The starting design was a 68-residue helical minibinder against a DUF2384 domain-containing protein from Chitinophaga barathri.

Target sequence: MKRKNTTEKQVLLQEFLFSPKALAGLQHLPLQKRIQFVQAGISKVHLTEIKQMLHFDYDLLSRLLLITNRSMHLKKENDLFSTSVSDRIMAILELYSFGYEVMGGHADFHEWMRQPNERILKNTPLQMIGTHPGLLAVREVLTNIRFGQL

Starting binder sequence: MTFSEIREAAASGEISEDELLDAVYEEARKADSDEDRLRVAAMYALLIFDDDDEALRFVSRVRDELRR

Backbone model:
Amino acid sequence: MKRKNTTEKQVLLQEFLFSPKALAGLQHLPLQKRIQFVQAGISKVHLTEIKQMLHFDYDLLSRLLLITNRSMHLKKENDLFSTSVSDRIMAILELYSFGYEVMGGHADFHEWMRQPNERILKNTPLQMIGTHPGLLAVREVLTNIRFGQL
Amino acid sequence: MTFSEIREAAASGEISEDELLDAVYEEARKADSDEDRLRVAAMYALLIFDDDDEALRFVSRVRDELRR
Repeated sequence: MKRKNTTEKQVLLQEFLFSPKALAGLQHLPLQKRIQFVQAGISKVHLTEIKQMLHFDYDLLSRLLLITNRSMHLKKENDLFSTSVSDRIMAILELYSFGYEVMGGHADFHEWMRQPNERILKNTPLQMIGTHPGLLAVREVLTNIRFGQL
Repeated sequence: MTFSEIREAAASGEISEDELLDAVYEEARKADSDEDRLRVAAMYALLIFDDDDEALRFVSRVRDELRR
């Protein structure tokens, strides 16, 4: 297994994913850098850290990323997920980065994500973010909270 | 300084690089562990530096400072 400039760049590019405080900066990164994270691919070890940080279990993660639990567990620490899976991971991280800012903290936002919400037909936000339209709906609710719209 | 403020200051060029780096060191020192300090520093480096090689060099300097 080689460990070259890609591994070092991977570590730097993903260092902010391991801390809720660092994740809060993700939405402020230039679009070019966010695209670069997706194109580089998220590693298995980093996905495991993201899971723990976001308080996900493996069943939820499997549903959100559209991959099996077996597929996730068969990957080795430095294996990279595909661009499509990494794109889903990034979209969820960007939503959480925004949600932390809107709610003023990660604990309040984590609780909000688990509560049924009238603006999404009494679904929980966690139930909605497994699809692109559902993720957009949750982001719209957060946008309305931030700017005082109904 | 928040992430948003650092990004805006870096983009405007109205604050010196030394002042930006001092602000980053101050925010990173507030983290609970050396691991978290490095993660925060990496995020700030990505906000400040367009060049990933410069960001990596900054993170390396922070890592060296955290050693004692």

Binder helix 3 lay across a largely hydrophobic target surface that included Leu13, Phe16, Leu26, Leu29 and Phe37. Helix 1 flanked it along target residues 21 to 30, while the loop after helix 3 and the start of helix 4 met target Lys33. All structures and binding outcomes here came from computation, not experiment. Each round made swaps in the binder and was compared with the reference, the best design up to that point.

## Round 1: L46M and L47F

Binder Leu46 lay against target Leu13, Phe16, Lys33 and Phe37, and Leu47 against target His28 and Leu29. With L46M and L47F together, predicted affinity was much lower, and the complex could not be modelled reliably. A rigid ring at 47 may have crowded the interface, though the swaps were not separated.

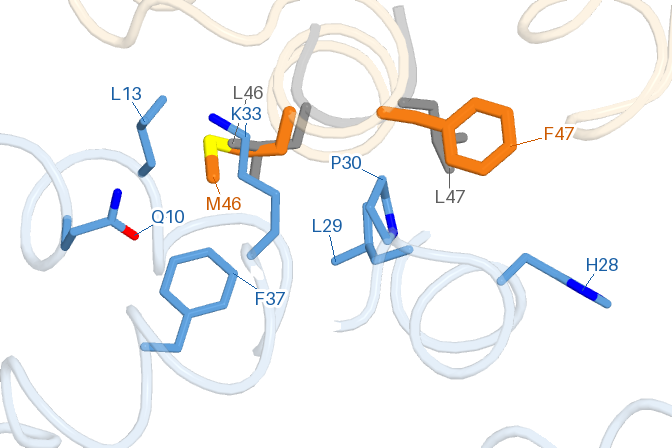
L46M and L47F near target Leu13, His28, Leu29 and Phe37, with old side chains gray, new ones orange and target residues blue. The close-ups each come from a single predicted structure, whose polar contacts are dashed; the text counts only contacts that most of the models share.

## Round 2: R7W

R7W replaced a binder arginine in helix 1 that rested on target Pro30. The variant was predicted to bind far more weakly and had no dependable placement. The broad indole may not have fitted where a slender, flexible side chain had.

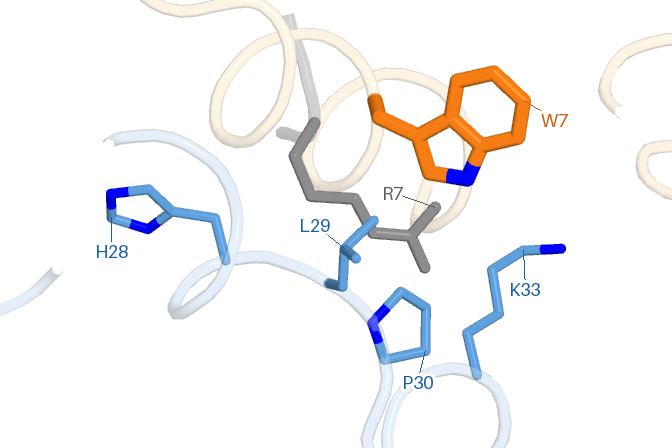
R7W, overlaid on the reference pose, near target His28, Pro30 and Lys33.

## Round 3: M43S and L56Y

Binder Met43 reached target Phe16, Ala22, Gly25, Leu26 and Leu29, while Leu56 only grazed target Leu12. Combining M43S with L56Y was predicted to be severely damaging, and the docking became uncertain. A small, polar serine probably left the central hydrophobic patch unfilled, although the tyrosine may have contributed.

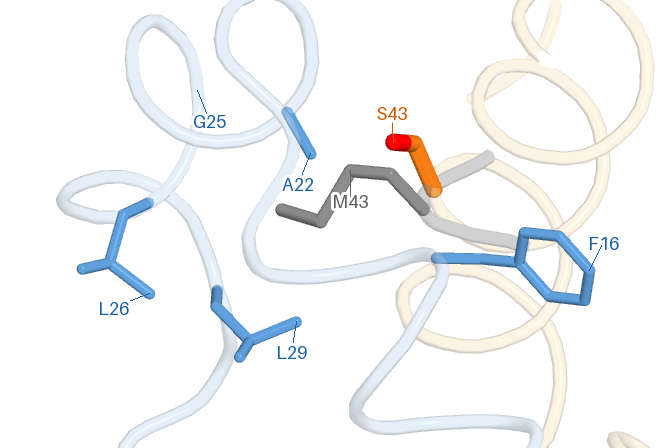
M43S among target Phe16, Ala22, Gly25, Leu26 and Leu29.

## Round 4: D36G and D52Y

D36G removed a binder aspartate that brushed target Ser19, and D52Y replaced one that touched target Leu13 and formed a salt bridge with Lys33. Predicted affinity was far lower, with no trustworthy model of the complex. Glycine may have loosened helix 3, or tyrosine may have been too bulky at 52.

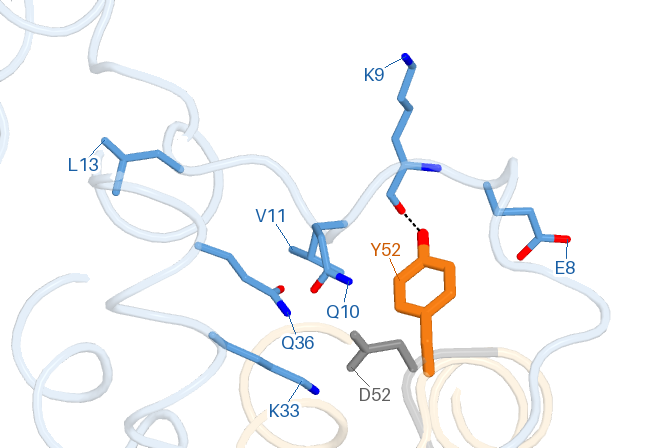
D52Y near target Lys9, Gln10, Leu13 and Lys33.

## Round 5: F3Y

F3Y added a hydroxyl to binder Phe3, whose ring lay over target Lys21, Ala22, Ala24 and Gly25. This was predicted to strengthen binding, and the variant became the reference. Tyr3 kept most of those contacts, reached target His28 and hydrogen-bonded to the backbone of target Lys21. The likely benefit was a polar anchor added to a ring that already suited this flat stretch of helix.

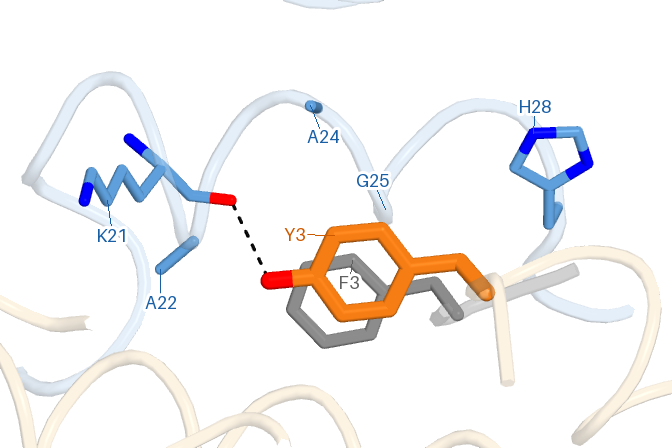
F3Y beside target Lys21, Ala24, Gly25 and His28.

## Round 6: R39V and D51G

Binder Arg39 contacted target Phe16, Phe18 and Ser19 and hydrogen-bonded to the Phe18 backbone, whereas Asp51 had no lasting partner. With R39V and D51G, the design was predicted to bind more weakly. Val39 touched target Lys21 and Ala22 instead, and binder Tyr3, Val40 and Met43 each lost a contact. Valine's inability to hydrogen-bond through its side chain to the target loop may explain the decline.

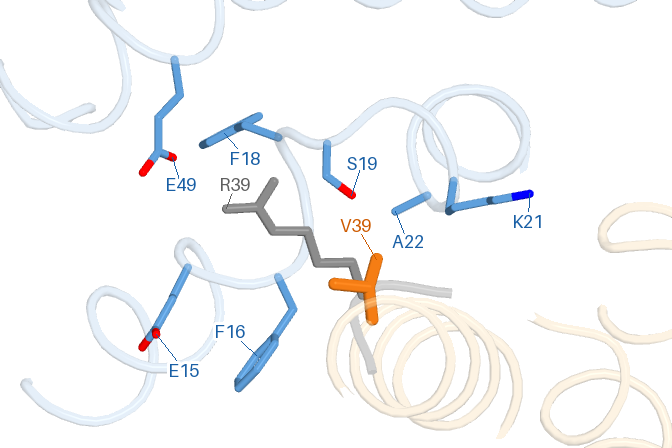
R39V near target Phe16, Phe18, Ser19, Lys21 and Ala22.

## Round 7: R39F and D53Y

R39F replaced the same arginine at the target loop, and D53Y replaced a binder aspartate salt-bridged to target Lys9. The pair was predicted to weaken binding sharply, leaving the binder's position unresolved. Two polar interactions had been traded for bulky rings, and either trade could have been responsible.

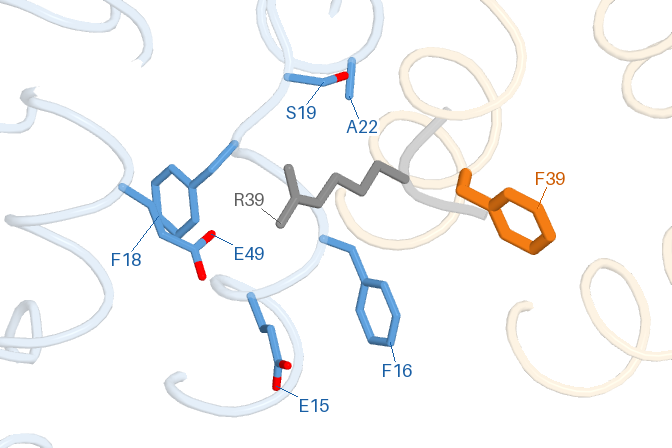
R39F, overlaid on the reference pose, near target Phe16, Phe18 and Ser19.

## Round 8: S4D

Binder Ser4 sat against target His28, and S4D put a negative charge there. Predicted affinity was much lower. Asp4 still touched the histidine, but binder Arg7 moved from target Pro30 to a hydrogen bond with the His28 backbone, and Leu38 and Arg39 lost target Phe16. These shifts did not clearly account for so large a drop.

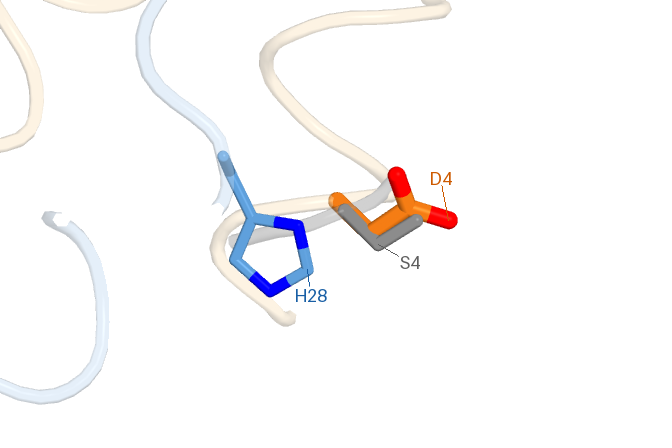
S4D next to target His28.

## Round 9: D36M and L46Y

D36M changed the binder aspartate at the fringe of target Ser19, and L46Y changed the leucine lying against target Leu13 and Phe37. Together they were predicted to be highly damaging, and no convincing complex emerged. Tyrosine was plausibly too large and polar for that hydrophobic site, but Met36 could not be excluded as a cause.

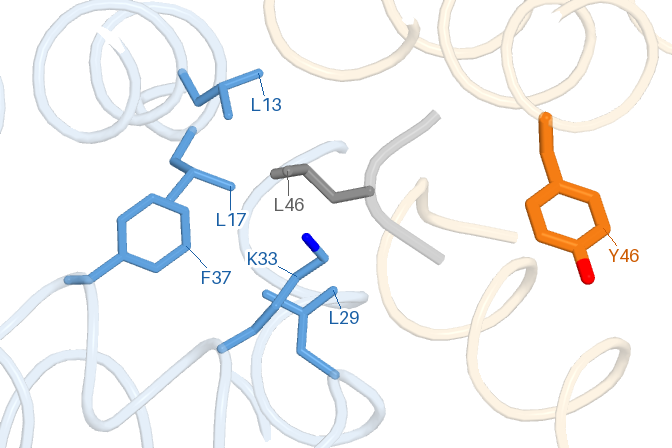
L46Y, overlaid on the reference pose, near target Leu13, Leu29 and Phe37.

## Round 10: M43L and D51Q

In the reference, binder Met43 touched target Leu17, Ala22, Gly25, Leu26 and Leu29, and Asp51 made no consistent contact. The variant with M43L and D51Q was predicted to bind much more weakly and could not be placed with confidence. Position 43 was the likelier cause, since branched leucine may not reach where methionine's flexible chain did.

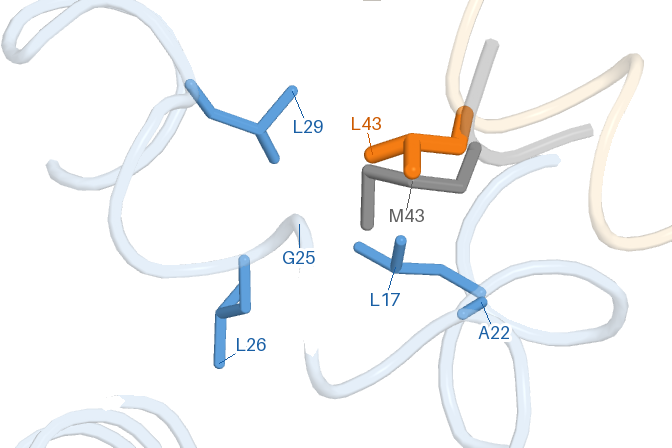
M43L among target Leu17, Ala22, Gly25, Leu26 and Leu29.

## Round 11: Y3W and M43A

Y3W replaced the binder tyrosine hydrogen-bonded to the target Lys21 backbone, and M43A cut back the central methionine. Predicted affinity was again far lower, and the modelled arrangement was unreliable. Losing the hydroxyl and vacating the hydrophobic patch could both have mattered.

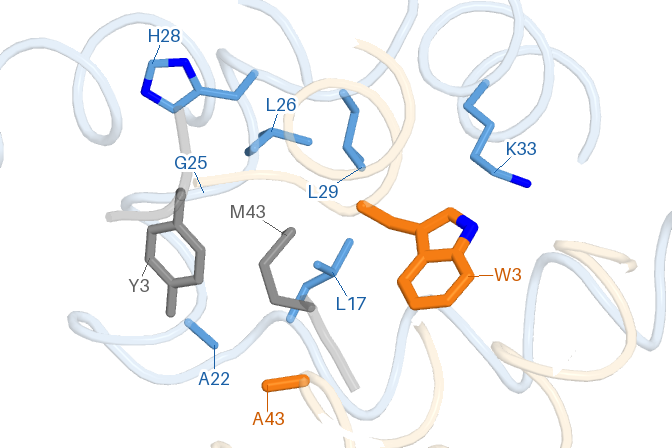
Y3W and M43A, overlaid on the reference pose, near target Ala22, Gly25, Leu26 and His28.

## Round 12: D36L and D50E

Binder Asp36 skimmed target Ser19, and the backbone of Asp50 hydrogen-bonded to target Lys33. D36L with D50E was predicted to weaken binding greatly. Glu50 kept the hydrogen bond, Leu36 made only glancing contact with target Ser19 and Lys21, and binder Met43 lost target Leu17. Such small changes left the size of the loss unexplained.

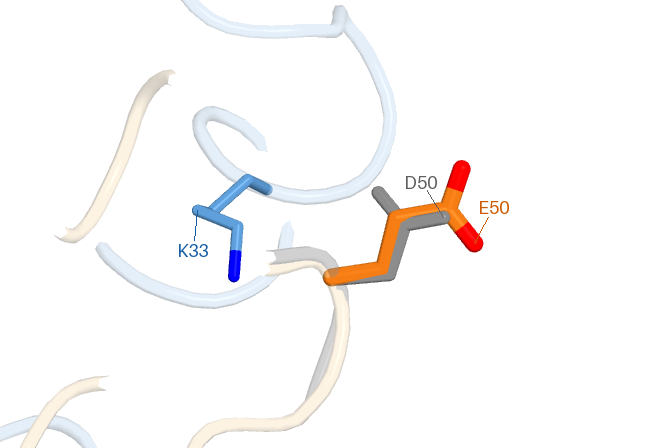
D50E beside target Lys33.

## Round 13: D36E and L46M

D36E lengthened the binder aspartate near target Ser19, and L46M replaced the leucine against target Leu13 and Phe37. The pair was predicted to be advantageous and was carried forward with Tyr3. Glu36 now reached target Lys21, and Met46 kept both of leucine's partners, although binder Arg39 lost its packing against target Phe18 and Met43 lost target Leu17. A longer acid near a lysine may have helped, but neither swap was tested alone. The result also pointed toward Phe47 as the problem in round 1.

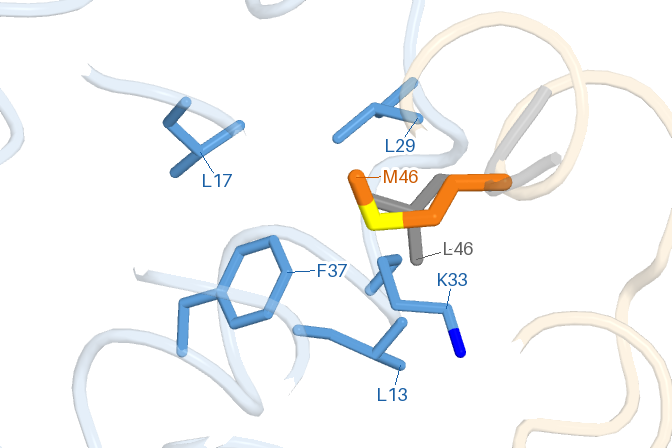
L46M near target Leu13, Leu17, Leu29 and Phe37.

## Round 14: R39E and A55V

Binder Arg39 now touched target Phe16, hydrogen-bonded to the Glu15 and Phe18 backbones and formed a salt bridge with target Glu49. Binder Ala55 lightly touched target Leu13. After R39E and A55V, predicted affinity was much lower. Glu39 stayed on Phe16 and hydrogen-bonded to target Ser19, while Val55 gained nothing. Placing a negative charge near target Glu15 and Glu49 may have been the main cost.

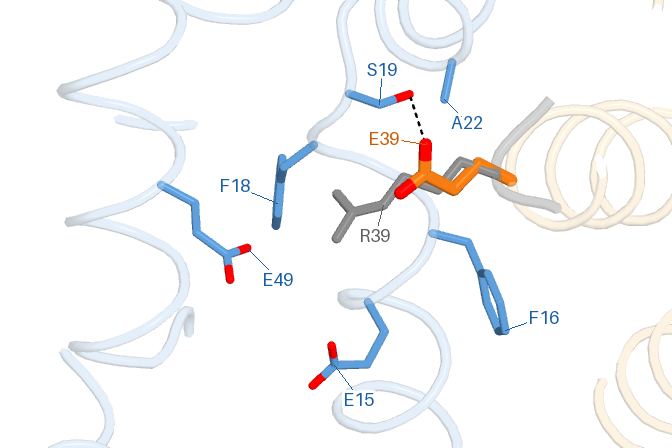
R39E near target Glu15, Phe16, Ser19 and Glu49.

## Round 15: D52R and A55I

D52R reversed the charge of binder Asp52, which contacted target Lys9 and Leu13, hydrogen-bonded to Gln10 and paired with Lys33. A55I enlarged the alanine beside target Leu13. The design was predicted to bind far more weakly, and its orientation was uncertain. Arginine may have been repelled by the two lysines, or isoleucine may have lacked room.

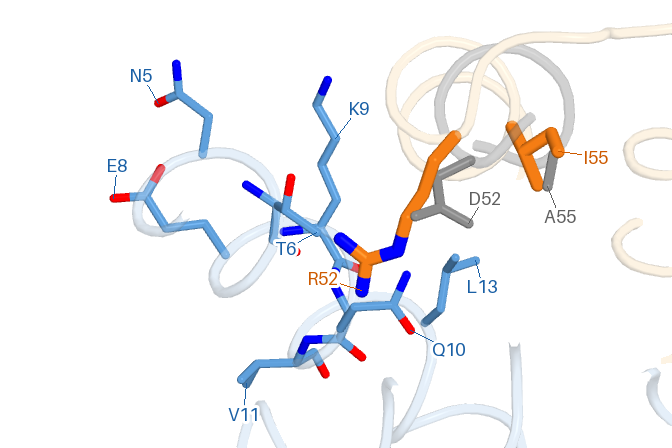
D52R and A55I, overlaid on the reference pose, near target Lys9, Gln10 and Leu13.

## Round 16: E36D and A42L

E36D shortened the binder glutamate touching target Lys21, and A42L enlarged an alanine against target Phe16. These swaps were predicted to weaken binding. Asp36 fell back to a marginal contact with target Ser19, and Leu42 met target Leu13 instead of Phe16. Binder Arg39 also lost its salt bridge and its hydrogen bond to target Phe18, suggesting that helix 3 had shifted.

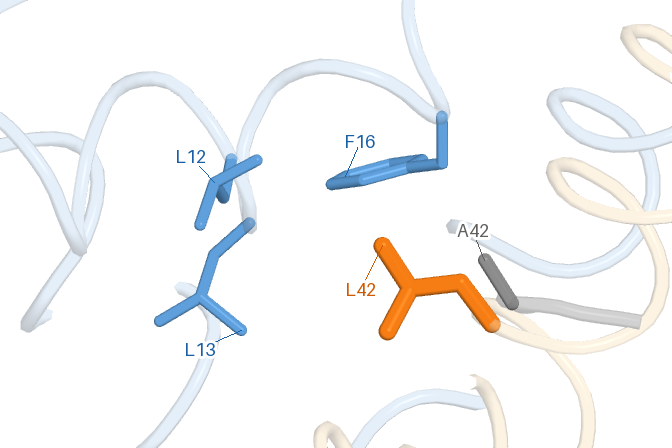
A42L near target Leu12, Leu13 and Phe16.

## Round 17: R39N and D52P

R39N replaced the binder arginine linked to target Glu15, Phe18 and Glu49, and D52P replaced the aspartate linked to target Gln10 and Lys33. Predicted affinity was higher, making this the new reference. Asn39 lay against target Phe16 and hydrogen-bonded to Ser19, while Pro52 nestled against target Thr6, Lys9 and Gln10. Binder Glu36 gained a hydrogen bond to the target Lys21 backbone and Met46 reached target Leu29, though Asp50 lost its bond to target Lys33.

Both salt bridges were thus dispensable in this combination. A compact, neutral amide may have let helix 3 settle closer, and proline often suits the start of a helix, but their contributions could not be separated.

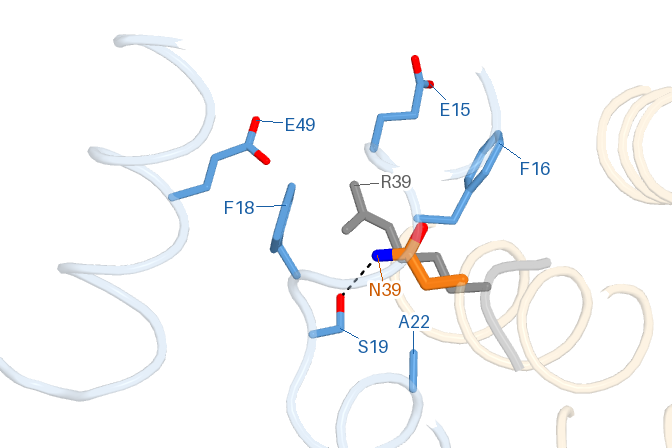
R39N near target Phe16, Phe18 and Ser19.

## Round 18: E26R

E26R reversed a charge in binder helix 2, at a position with no persistent target contact. The swap was predicted to be tolerated, with essentially no change in affinity, and was not kept. Arg26 likewise found no partner, which probably explains the neutral result, although binder Arg7 lost target Pro30.

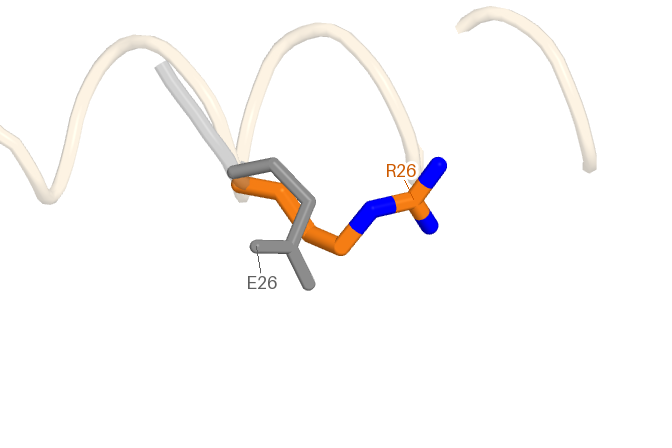
E26R, with no target residue close enough to be drawn.

## The final design

The best design overall was that of round 17, carrying F3Y, D36E, R39N, L46M and D52P. It was predicted to bind far more tightly than the start, with a confidently modelled interface.

Final binder sequence: MTYSEIREAAASGEISEDELLDAVYEEARKADSDEERLNVAAMYAMLIFDDPDEALRFVSRVRDELRR

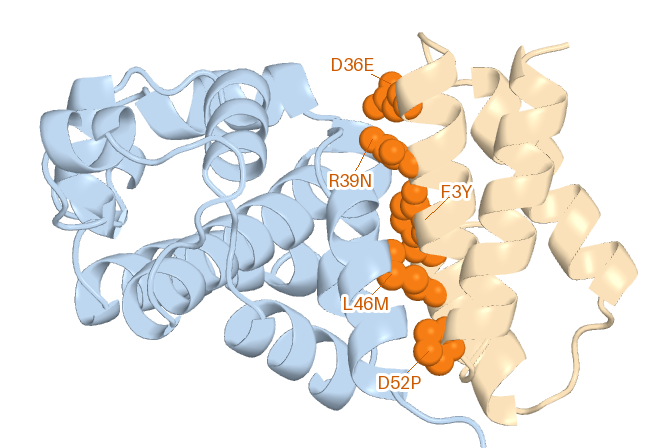
The final complex, with the target pale blue, the binder pale orange and side chains that differ from the start as orange spheres.

## What the predictions favored

The predictions favored flexible, nonaromatic hydrophobic side chains at the center of the binder: Met43 over target Ala22, Gly25, Leu26 and Leu29, Met46 against target Leu13 and Phe37, and Leu47 by target His28. Every variant that replaced Met43 or put a ring at 46 or 47 had much lower predicted affinity, though each carried a second swap.

At the rim, the models favored hydrogen bonds from binder Tyr3 and Glu36 to the target Lys21 backbone, and from a small, neutral Asn39 to target Ser19. Tyr3 was the only gain traced to a single swap. Helix 4 did best with compact Pro52 and Ala55 and an acidic Asp53 facing target Lys9, while the binder backbone at 46 and 49 held target Lys33.

The clearest things to avoid were aspartate at binder position 4 and tryptophan at 7, each predicted to be very damaging alone. Paired swaps also argued against hydrophobic residues at 36, hydrophobic or acidic residues at 39, bulky or positive residues at 52, and larger side chains at 42 and 55.